# Shaping a Minibinder Against an ABM Domain-Containing Protein

The starting design is a minibinder of 92 residues with three helices. Its target is an ABM domain-containing protein from an Acidobacteriota bacterium, and at the outset the prediction cannot settle on how the two sit together. Every structure and every change in binding described here is computed, not measured.

Target sequence: MFARNVTFHVKPNQLKEVASKFEKEILPILRKANGFRDQITMSRNSDETVGISLWNNKAELDAYTRDTDPQVVKLLEPFITGTPDVRTYEVSASTSHKYVLAA

Starting design: NNSPLSEEEEREARQIIREARRIIREARGRPNLSPVAQQTLRDARQALADVLRYRRLLRRQGTASEAERAELEDLLETLRNIALILAPFASA

Modelled complex:
Amino acid sequence: MFARNVTFHVKPNQLKEVASKFEKEILPILRKANGFRDQITMSRNSDETVGISLWNNKAELDAYTRDTDPQVVKLLEPFITGTPDVRTYEVSASTSHKYVLAA
Amino acid sequence: NNSPLSEEEEREARQIIREARRIIREARGRPNLSPVAQQTLRDARQALADVLRYRRLLRRQGTASEAERAELEDLLETLRNIALILAPFASA
């Protein structure tokens, strides 16, 4: 199981609009993507947002990143500042999700 | 062919670099990039420079440890991710 960690900053006073757009438009896109397992979205000090998506394997995460994530970036662009920071991780432990390491 | 990387690793690195260069070039040609797109373009150019610099270092060295291969893979993944973020701003 692989995680995709995206960190970005939201423009002043736009957290409600971002949260609404995320629930109404972005989450449906994620739920339809092959290999999608979960999304955890967190915020700090009303401007920093971290989105963690969980994927069955690296290949499906890479396909999402290549084919689908550009649409999500376009939807979020009006609300964010700076460059989103994207990192990927192999999941070593989760209490909420059972995982199988790639054989 | 003096690369310390495998043929497959070199092929993948060249493909990531080629695609990133294409996206960066397209974005530089756009007249009205948003502030986010402009910052993303700057960061993509820096990430490309970091990849090219580290590859040159490894070629001069003539060998690559597991740690050095992992560092290059991280730099390449960073470049790929930034370029993919930049791509929608580079196209009409």
């Amino acid at each position: 199981m692989f995680a995709r960690n995206v960190t970005f900053h939201v423009k002043p006073n736009q957290l409600k609009e971002v949260a609404s757009k995320f629930e109404k438009e972005i989450l449906p896109i994620l739920r339809k993507a092959n290999g999608f397992r979960d999304q955890i979205t967190m915020s700090r000090n009303s401007d920093e947002t971290v989105g963690i998506s969980l994927w069955n394997n690296k290949a499906e995460l890479d396909a999402y990143t290549r084919d689908t994530d550009p649409q999500v970036v376009k939807l979020l662009e009006p609300f964010i500042t700076g460059t989103p920071d994207v990192r990927t991780y192999e999941v070593s432990a989760s209490t909420s999700h059972k995982y199988v390491l790639a054989a | 062919n003096n690369s310390p990387l495998s043929e497959e690793e070199e092929r993948e690195a060249r493909q990531i670099i080629r695609e990133a260069r294409r996206i960066i070039r397209e974005a530089r040609g756009r007249p009205n990039l948003s502030p986010v797109a402009q910052q993303t373009l700057r960061d993509a150019r820096q990430a490309l420079a970091d990849v090219l610099r580290y590859r040159r270092l490894l070629r001069r060295q003539g060998t690559a440890s597991e740690a050095e291969r992992a560092e290059l893979e991280d730099l390449l993944e960073t470049l790929r991710n930034i370029a993919l973020i930049l791509a929608p701003f580079a196209s009409a």

Each variant is built from the best design so far, the incumbent, and compared with it.

## The binder's second and third helices

Problem: What happens when the binder's second helix takes Q39K and D43L together?

Solution: Predicted binding is weaker, and the starting design stays. The mutations add a positive charge and replace an acid with a hydrophobic side chain. Neither design has a reliable placement on the target, so no contact explains the loss.

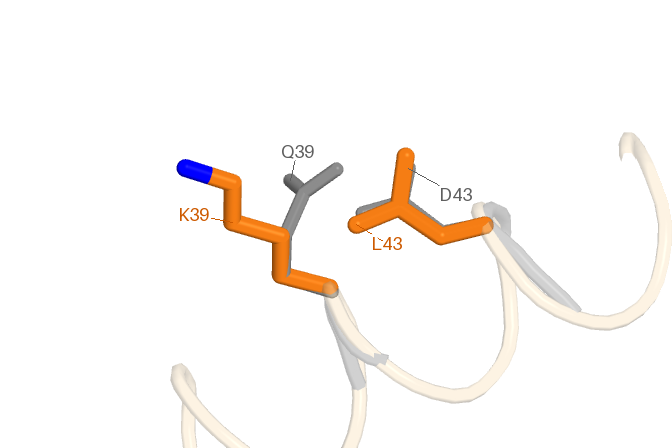
Q39K and D43L, with the old binder laid onto the new pose; old side chains are gray, new ones orange and target residues blue, though none is near enough to draw here. Each close-up shows one of several predicted models, with close polar atoms joined by dashes; only those that persist from model to model count as bonds in the text.

Problem: How does E77V, in the binder's third helix, affect the design?

Solution: It weakens predicted binding and is dropped. Valine removes a charge and generally suits a helix less well than glutamate, but with the placement still uncertain, either explanation is a guess.

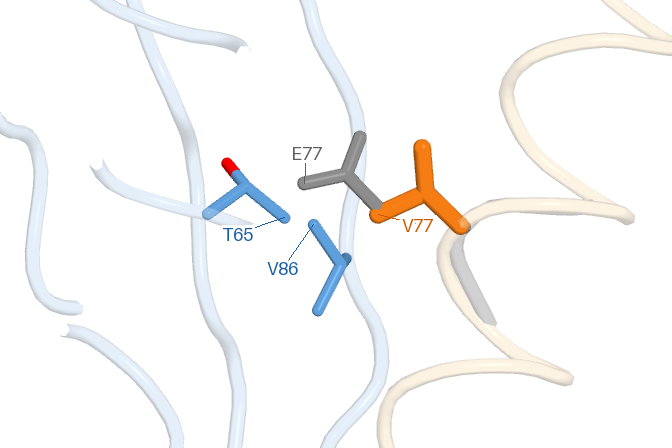
E77V near target T65 and V86, with the old binder laid onto the new pose.

Problem: Suppose two hydrophobic side chains grow, through V36L in the second helix and F89W in the third. What follows?

Solution: Predicted binding is stronger, and this variant becomes the incumbent. The binder now takes a definite position. Its L36 rests against target E77, I80 and G82, where a helix runs into a loop, while its W89 lies against target V73 and E77 and hydrogen-bonds to the latter. Added hydrophobic surface plausibly helps seat the binder, though this variant cannot divide the credit between the mutations.

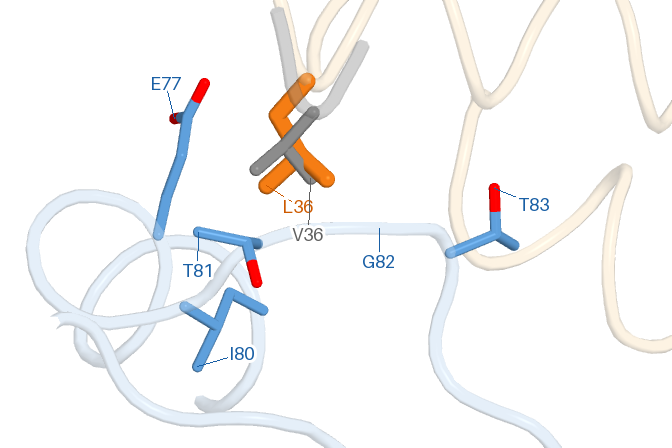
V36L beside target E77, I80, T81, G82 and T83.

Problem: What if W89F restores the phenylalanine while Q39E puts an acid in the second helix?

Solution: Predicted binding is about the same, so the incumbent stands. Binder Q39 only grazes target T83, whereas E39 leans on target G82. Binder F89 gives up the tryptophan's hydrogen bond but meets target V73, K74 and E77. Elsewhere, target R87 loses its salt bridge to binder D74 and its hydrogen bond to binder T78. The tryptophan seems dispensable, which hints that L36 matters in the preceding gain, although Q39E clouds the comparison.

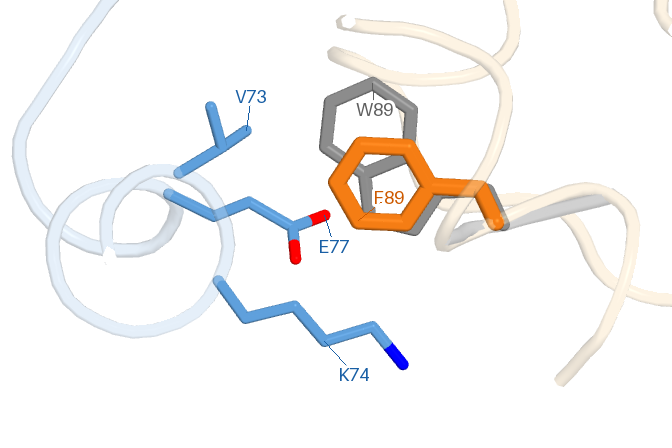
W89F with target V73, K74 and E77.

Problem: E77D keeps the charge at this third-helix position and shortens the side chain by one carbon. Does that matter?

Solution: Yes, predicted binding weakens, and the glutamate is retained. Binder E77 hydrogen-bonds to T88 in a target strand, including its backbone, and with aspartate the whole placement becomes uncertain. The likely lesson is that the acid needs enough reach to meet its partner.

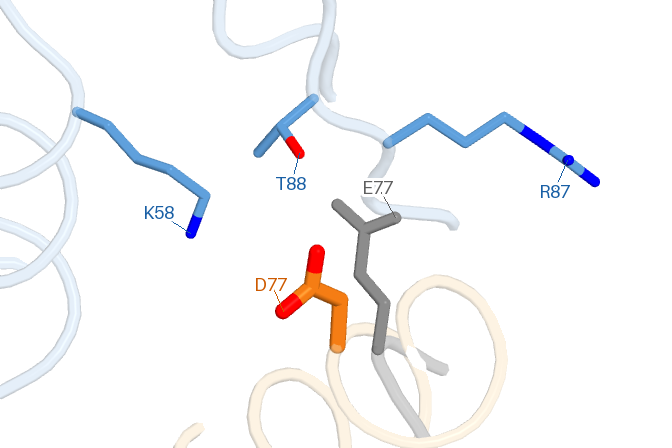
E77D with target K58, R87 and T88.

Problem: What does W89K do at the end of the third helix?

Solution: Predicted binding is far weaker, and the mutation is discarded. The tryptophan covers target V73 and E77, while the lysine variant finds no dependable position. Lysine might in principle pair with that glutamate, but a flexible, charged chain is probably a poor substitute for a ring lying over valine.

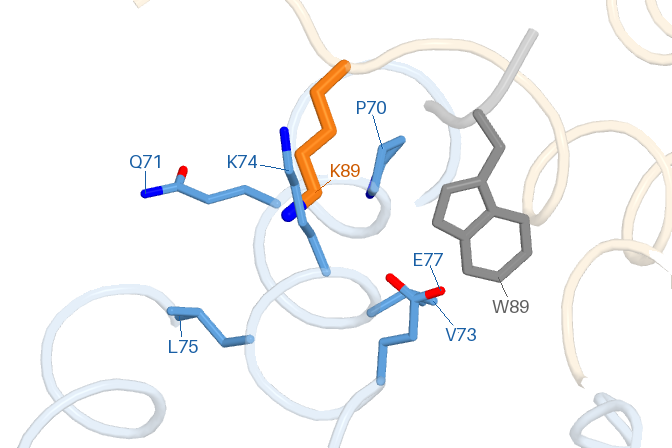
W89K laid onto the earlier design's pose, near target P70, V73, K74 and E77.

## The ends of the binder's helices

Problem: Does P4G, in the loop before the first helix, make a difference?

Solution: Predicted binding is essentially unchanged, and the proline stays. Glycine allows a more flexible backbone, but neither residue keeps any contact with the target, so the interface apparently does not feel the change.

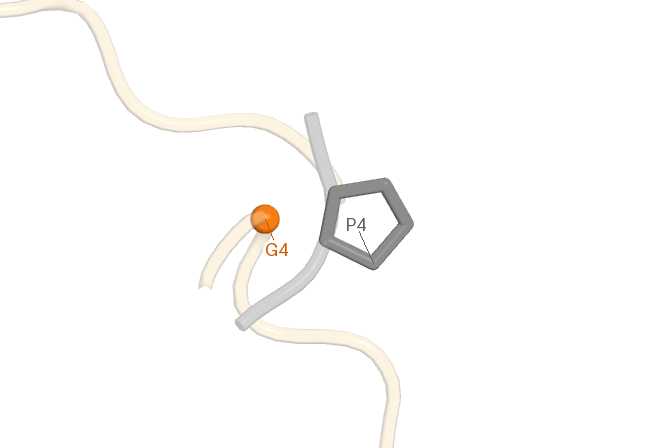
P4G, with no target residue close enough to draw.

Problem: Another proline sits late in the third helix. What comes of P88V?

Solution: Predicted binding becomes far stronger, giving a new incumbent. Binder P88 touches only target P70, whereas V88 nestles among P70, V73 and K74 on the target helix. Next door, binder W89 now also reaches target I80 and P84. Binder S34 and L36 lose their contacts with target E77, and the salt bridge from binder D74 to target R87 goes too.

Valine probably fits this patch better, and it restores the backbone NH that proline lacks, which may steady the end of the helix. As the only mutation, it earns the credit.

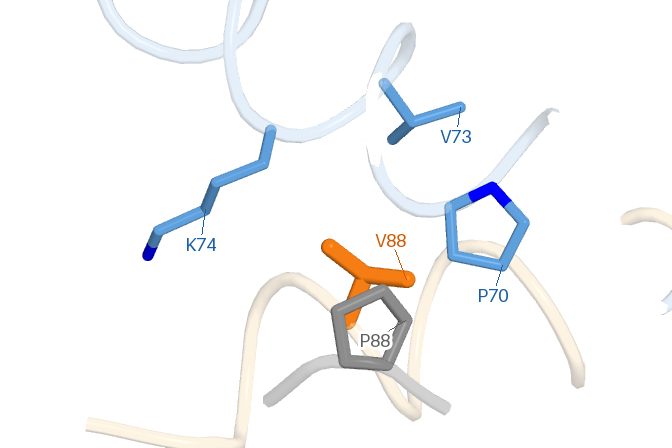
P88V with target P70, V73 and K74.

Problem: Near the start of the same helix, E66R reverses a charge on the binder. What is the effect?

Solution: Predicted binding holds about level, and the mutation is not carried forward. Neither the glutamate nor the arginine engages the target consistently, so the sign of this charge seems to matter little.

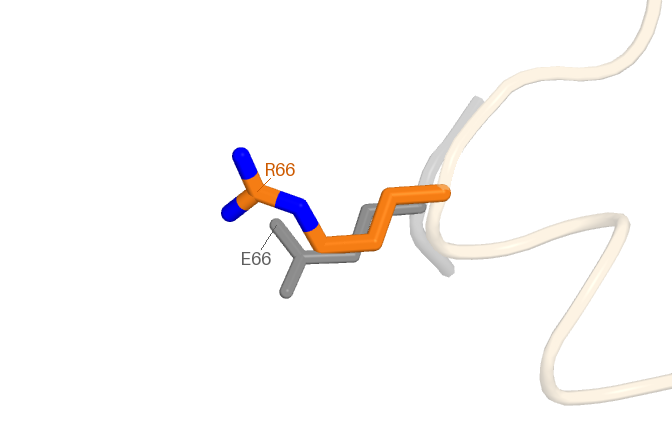
E66R, with no target residue within drawing range.

Problem: How does the binder fare with the neighboring mutations V88W and W89R?

Solution: Its predicted binding is much weaker, and the incumbent remains. Binder V88 and W89 together cover target P70, V73, K74, E77, I80 and P84, and their replacement leaves the binder without a clear seat. Tryptophan may be too large for the valine's place, and arginine brings charge to a largely nonpolar patch. Either could be responsible.

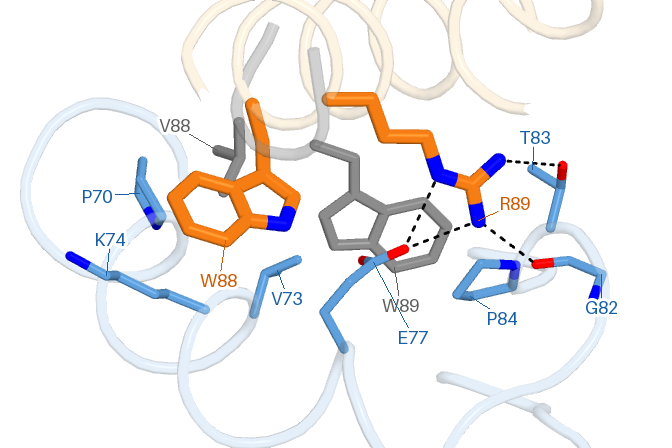
V88W and W89R among target P70, V73, K74, E77 and P84.

Problem: What about N81L in the third helix, together with S91W in the tail beyond it?

Solution: Predicted binding weakens sharply, so neither is kept. Binder L81 lies against target V86 just as the asparagine does, and position 91 has no lasting contact in either form. The differences appear elsewhere: binder L36 parts from target I80, and binder E77 loses its hydrogen bond to target T88 and sits near the like-charged target D62. This suggests a shift across the interface, which cannot be pinned on one mutation.

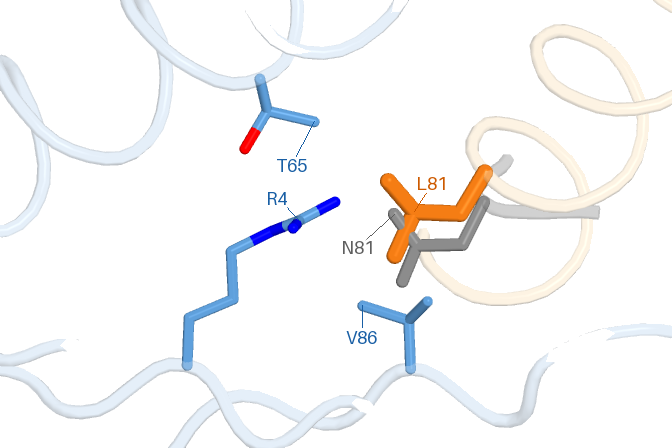
N81L with target R4, T65 and V86.

## The target loop around T83 and the helix beside it

Problem: What results from pairing D43W in the second helix with V88M in the third?

Solution: The result is far weaker predicted binding, and the pair is set aside. In the incumbent, binder D43 touches and hydrogen-bonds to target T83, while binder V88 fits against the target helix. The variant cannot be placed reliably. Tryptophan cannot accept a hydrogen bond as aspartate does, and methionine is longer than valine, so either site may suffer.

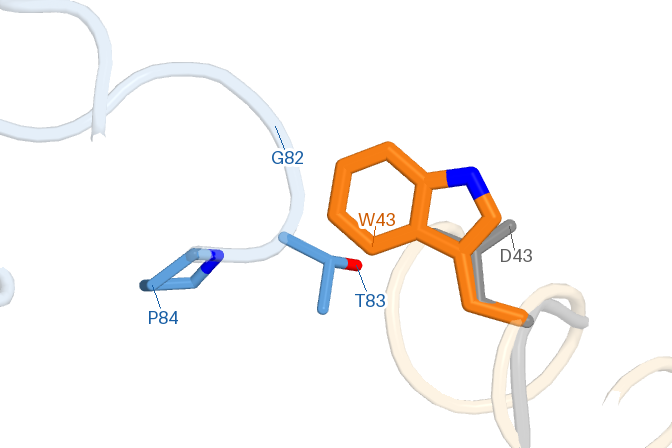
D43W laid onto the earlier design's pose, beside target G82, T83 and P84.

Problem: T40H and W89H put a histidine in each of those two helices. How does the design respond?

Solution: Predicted binding is again much weaker, and the incumbent is unchanged. The mutations remove binder T40, which hydrogen-bonds to target T83, and binder W89, which spans target V73, E77, I80 and P84. No convincing arrangement remains. Histidine may be too bulky for the first position, too polar for the second, or both.

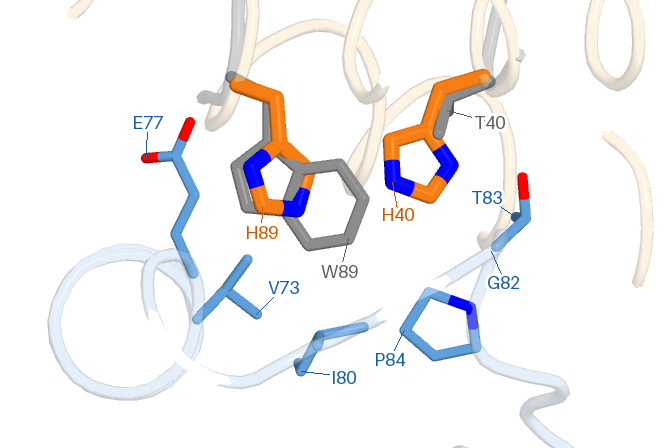
T40H and W89H laid onto the earlier design's pose, with target V73, E77, I80, T83 and P84.

Problem: Now that valine occupies binder position 88, what does W89F do alongside A49R in the second helix?

Solution: Predicted binding strengthens, and both mutations enter the incumbent. Binder F89 keeps the contacts with target V73, E77 and P84 and lets go of I80. Position 49 stays clear of the target as either alanine or arginine. The smaller ring may sit more comfortably beside V88, or the arginine may act indirectly, but the contacts do not explain the gain.

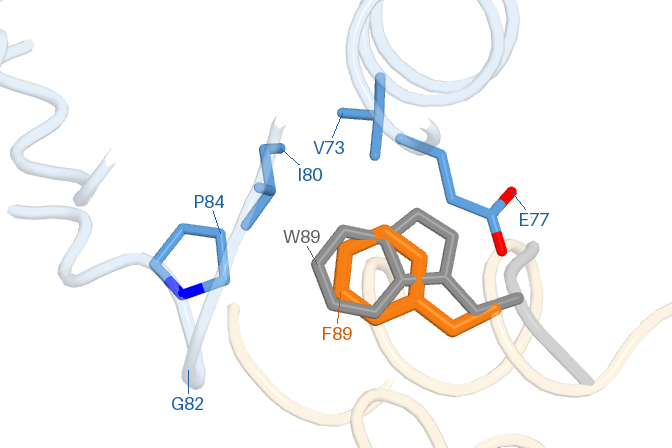
W89F with target V73, E77, I80, G82 and P84.

Problem: E77D and F89Y are both conservative mutations in the third helix. What is their combined effect?

Solution: They make predicted binding far weaker and are left behind. Binder E77 forms a salt bridge with target K58 and a hydrogen bond with target T88, whereas D77 scarcely reaches either. Binder Y89 keeps the phenylalanine's partners. Binder I85 gains target V73, but binder L36 and I82 lose target I80 and T83, respectively. The shortened acid is a natural suspect, given its earlier result alone, though the tyrosine hydroxyl may also carry a cost.

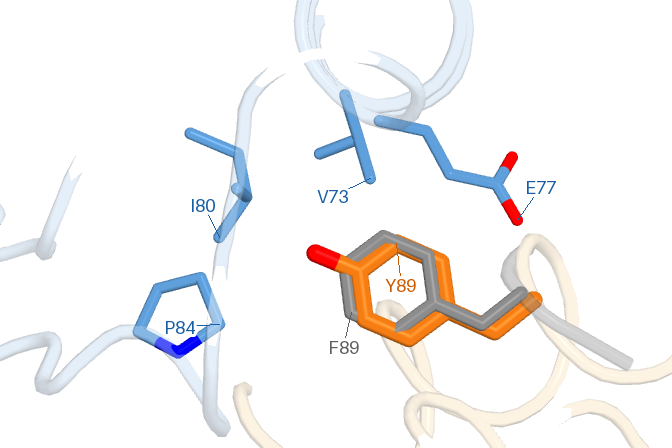
F89Y with target V73, E77, I80 and P84.

## The binder's outer surface and contact face

Problem: What happens when R22Q removes a positive charge from the first helix?

Solution: Predicted binding stays much as it is, and so the arginine remains. Neither side chain holds a contact with the target. Binder E77 comes close to target D62 in this variant, apparently at little cost despite their like charges.

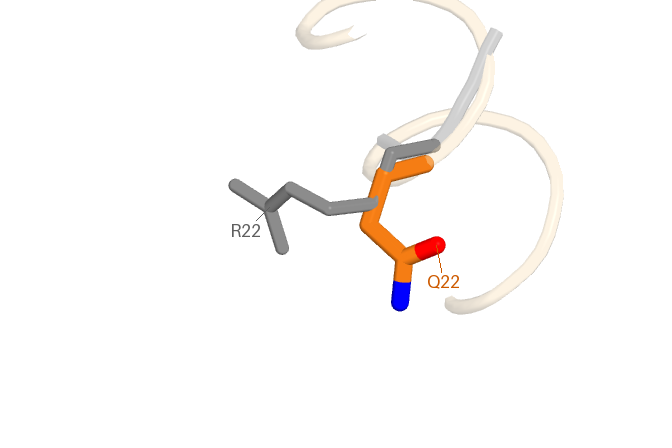
R22Q, with no target residue near enough to show.

Problem: How does V88Y, on its own, play out in the third helix?

Solution: Predicted binding is far weaker, and valine keeps its place. Tyrosine still meets target P70 and V73, and it adds a hydrogen bond to the backbone of target T65 and one from its own backbone to target K74. It loses the valine's packing against K74, however. The contacts alone hardly explain so large a drop, but a site that prefers a compact side chain would fit this result and the variants containing V88W and V88M.

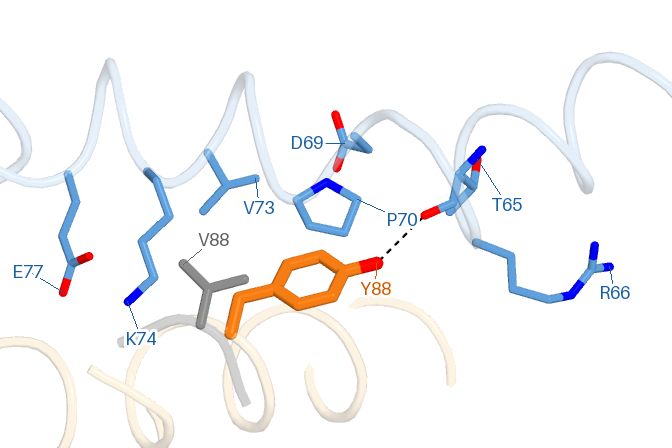
V88Y among target T65, R66, P70, V73 and K74.

Problem: What follows from T40N in the second helix and I85W in the third?

Solution: Much weaker predicted binding follows, and neither mutation survives. Binder N40 touches target T83 without the threonine's hydrogen bond. Binder I85 rests on target P84, and W85 extends to target V6 and V73 as well, but binder F89 loses its hold on P84. The large ring may crowd its neighbor, or the missing hydrogen bond may be the greater loss.

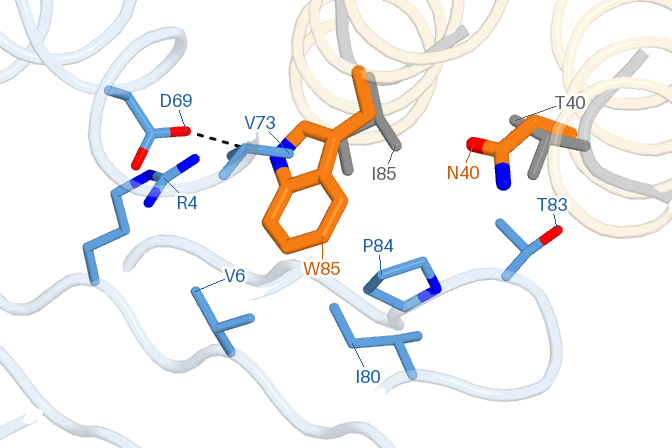
I85W and T40N with target V6, V73, I80, T83 and P84.

Problem: And what follows from R80L and I85M, both in the third helix?

Solution: Predicted binding is stronger, and the variant takes over as incumbent. Binder R80 sits near the like-charged target K58, whereas L80 avoids that repulsion and lies along target R66. Binder M85 keeps the isoleucine's contact with target P84 and adds V73. Binder E19 also gains a salt bridge to target R66, and binder N81 a hydrogen bond to target R4. Relief of repulsion and a flexible hydrophobic fit are both plausible causes, and neither is tested alone.

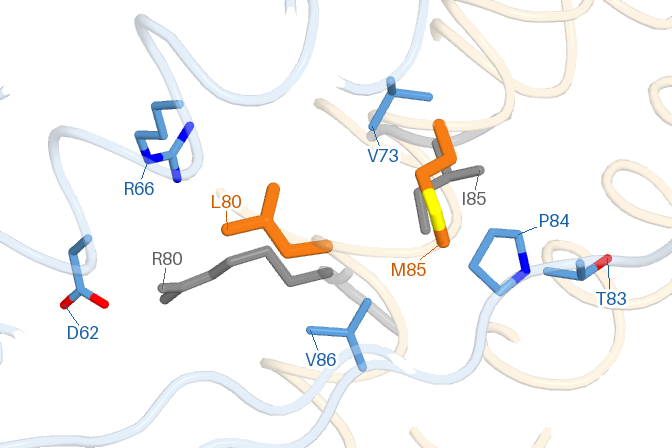
R80L and I85M with target D62, R66, V73, T83, P84 and V86.

## The whole interface

This last variant is the best design overall. It carries V36L, A49R, R80L, I85M and P88V, with position 89 back at its original phenylalanine. Its modelled interface is confident, and its predicted binding is far stronger than that of the starting design.

Final design: NNSPLSEEEEREARQIIREARRIIREARGRPNLSPLAQQTLRDARQALRDVLRYRRLLRRQGTASEAERAELEDLLETLLNIALMLAVFASA

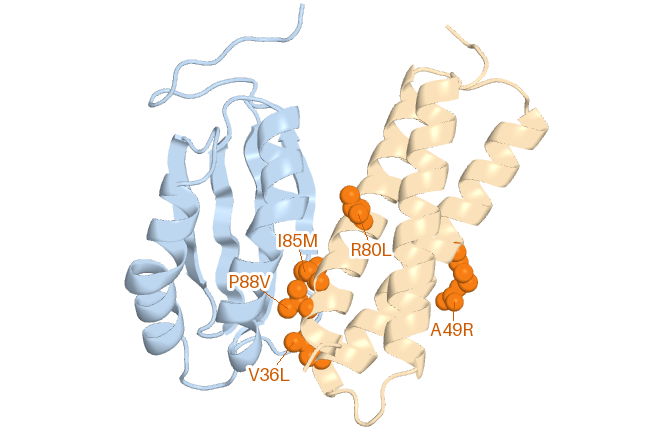
The final complex, with the target pale blue, the binder pale orange and the side chains that differ from the start as orange spheres.

What does this target want from a binder? The predictions favor a hydrophobic face on the third helix, laid across target P70, V73, K74 and P84. The clearest preference is for compact valine at binder position 88. Position 89 does well with phenylalanine or tryptophan. Methionine at 85 and leucine at 80 are favored as a pair, and binder L84 continues the face against target T65.

The second helix holds the target's loop, with hydrophobic L36 against target I80 and G82, and the small polar T40 and D43 hydrogen-bonding to target T83. At binder position 77, the predictions favor glutamate, long enough to reach target K58 and T88. Binder N81 and E19 supply polar partners for target R4 and R66.

The predictions argue against proline or tyrosine at binder position 88, lysine at 89 and a shorter acid at 77. Variants that replace binder T40, D43 or N81, or put tryptophan at 85, also fare poorly, though each carries a second mutation. Changes at binder positions 4, 22 and 66 achieve little. Overall, the predictions favor side chains sized to their sites over added bulk, even when that bulk touches more of the target.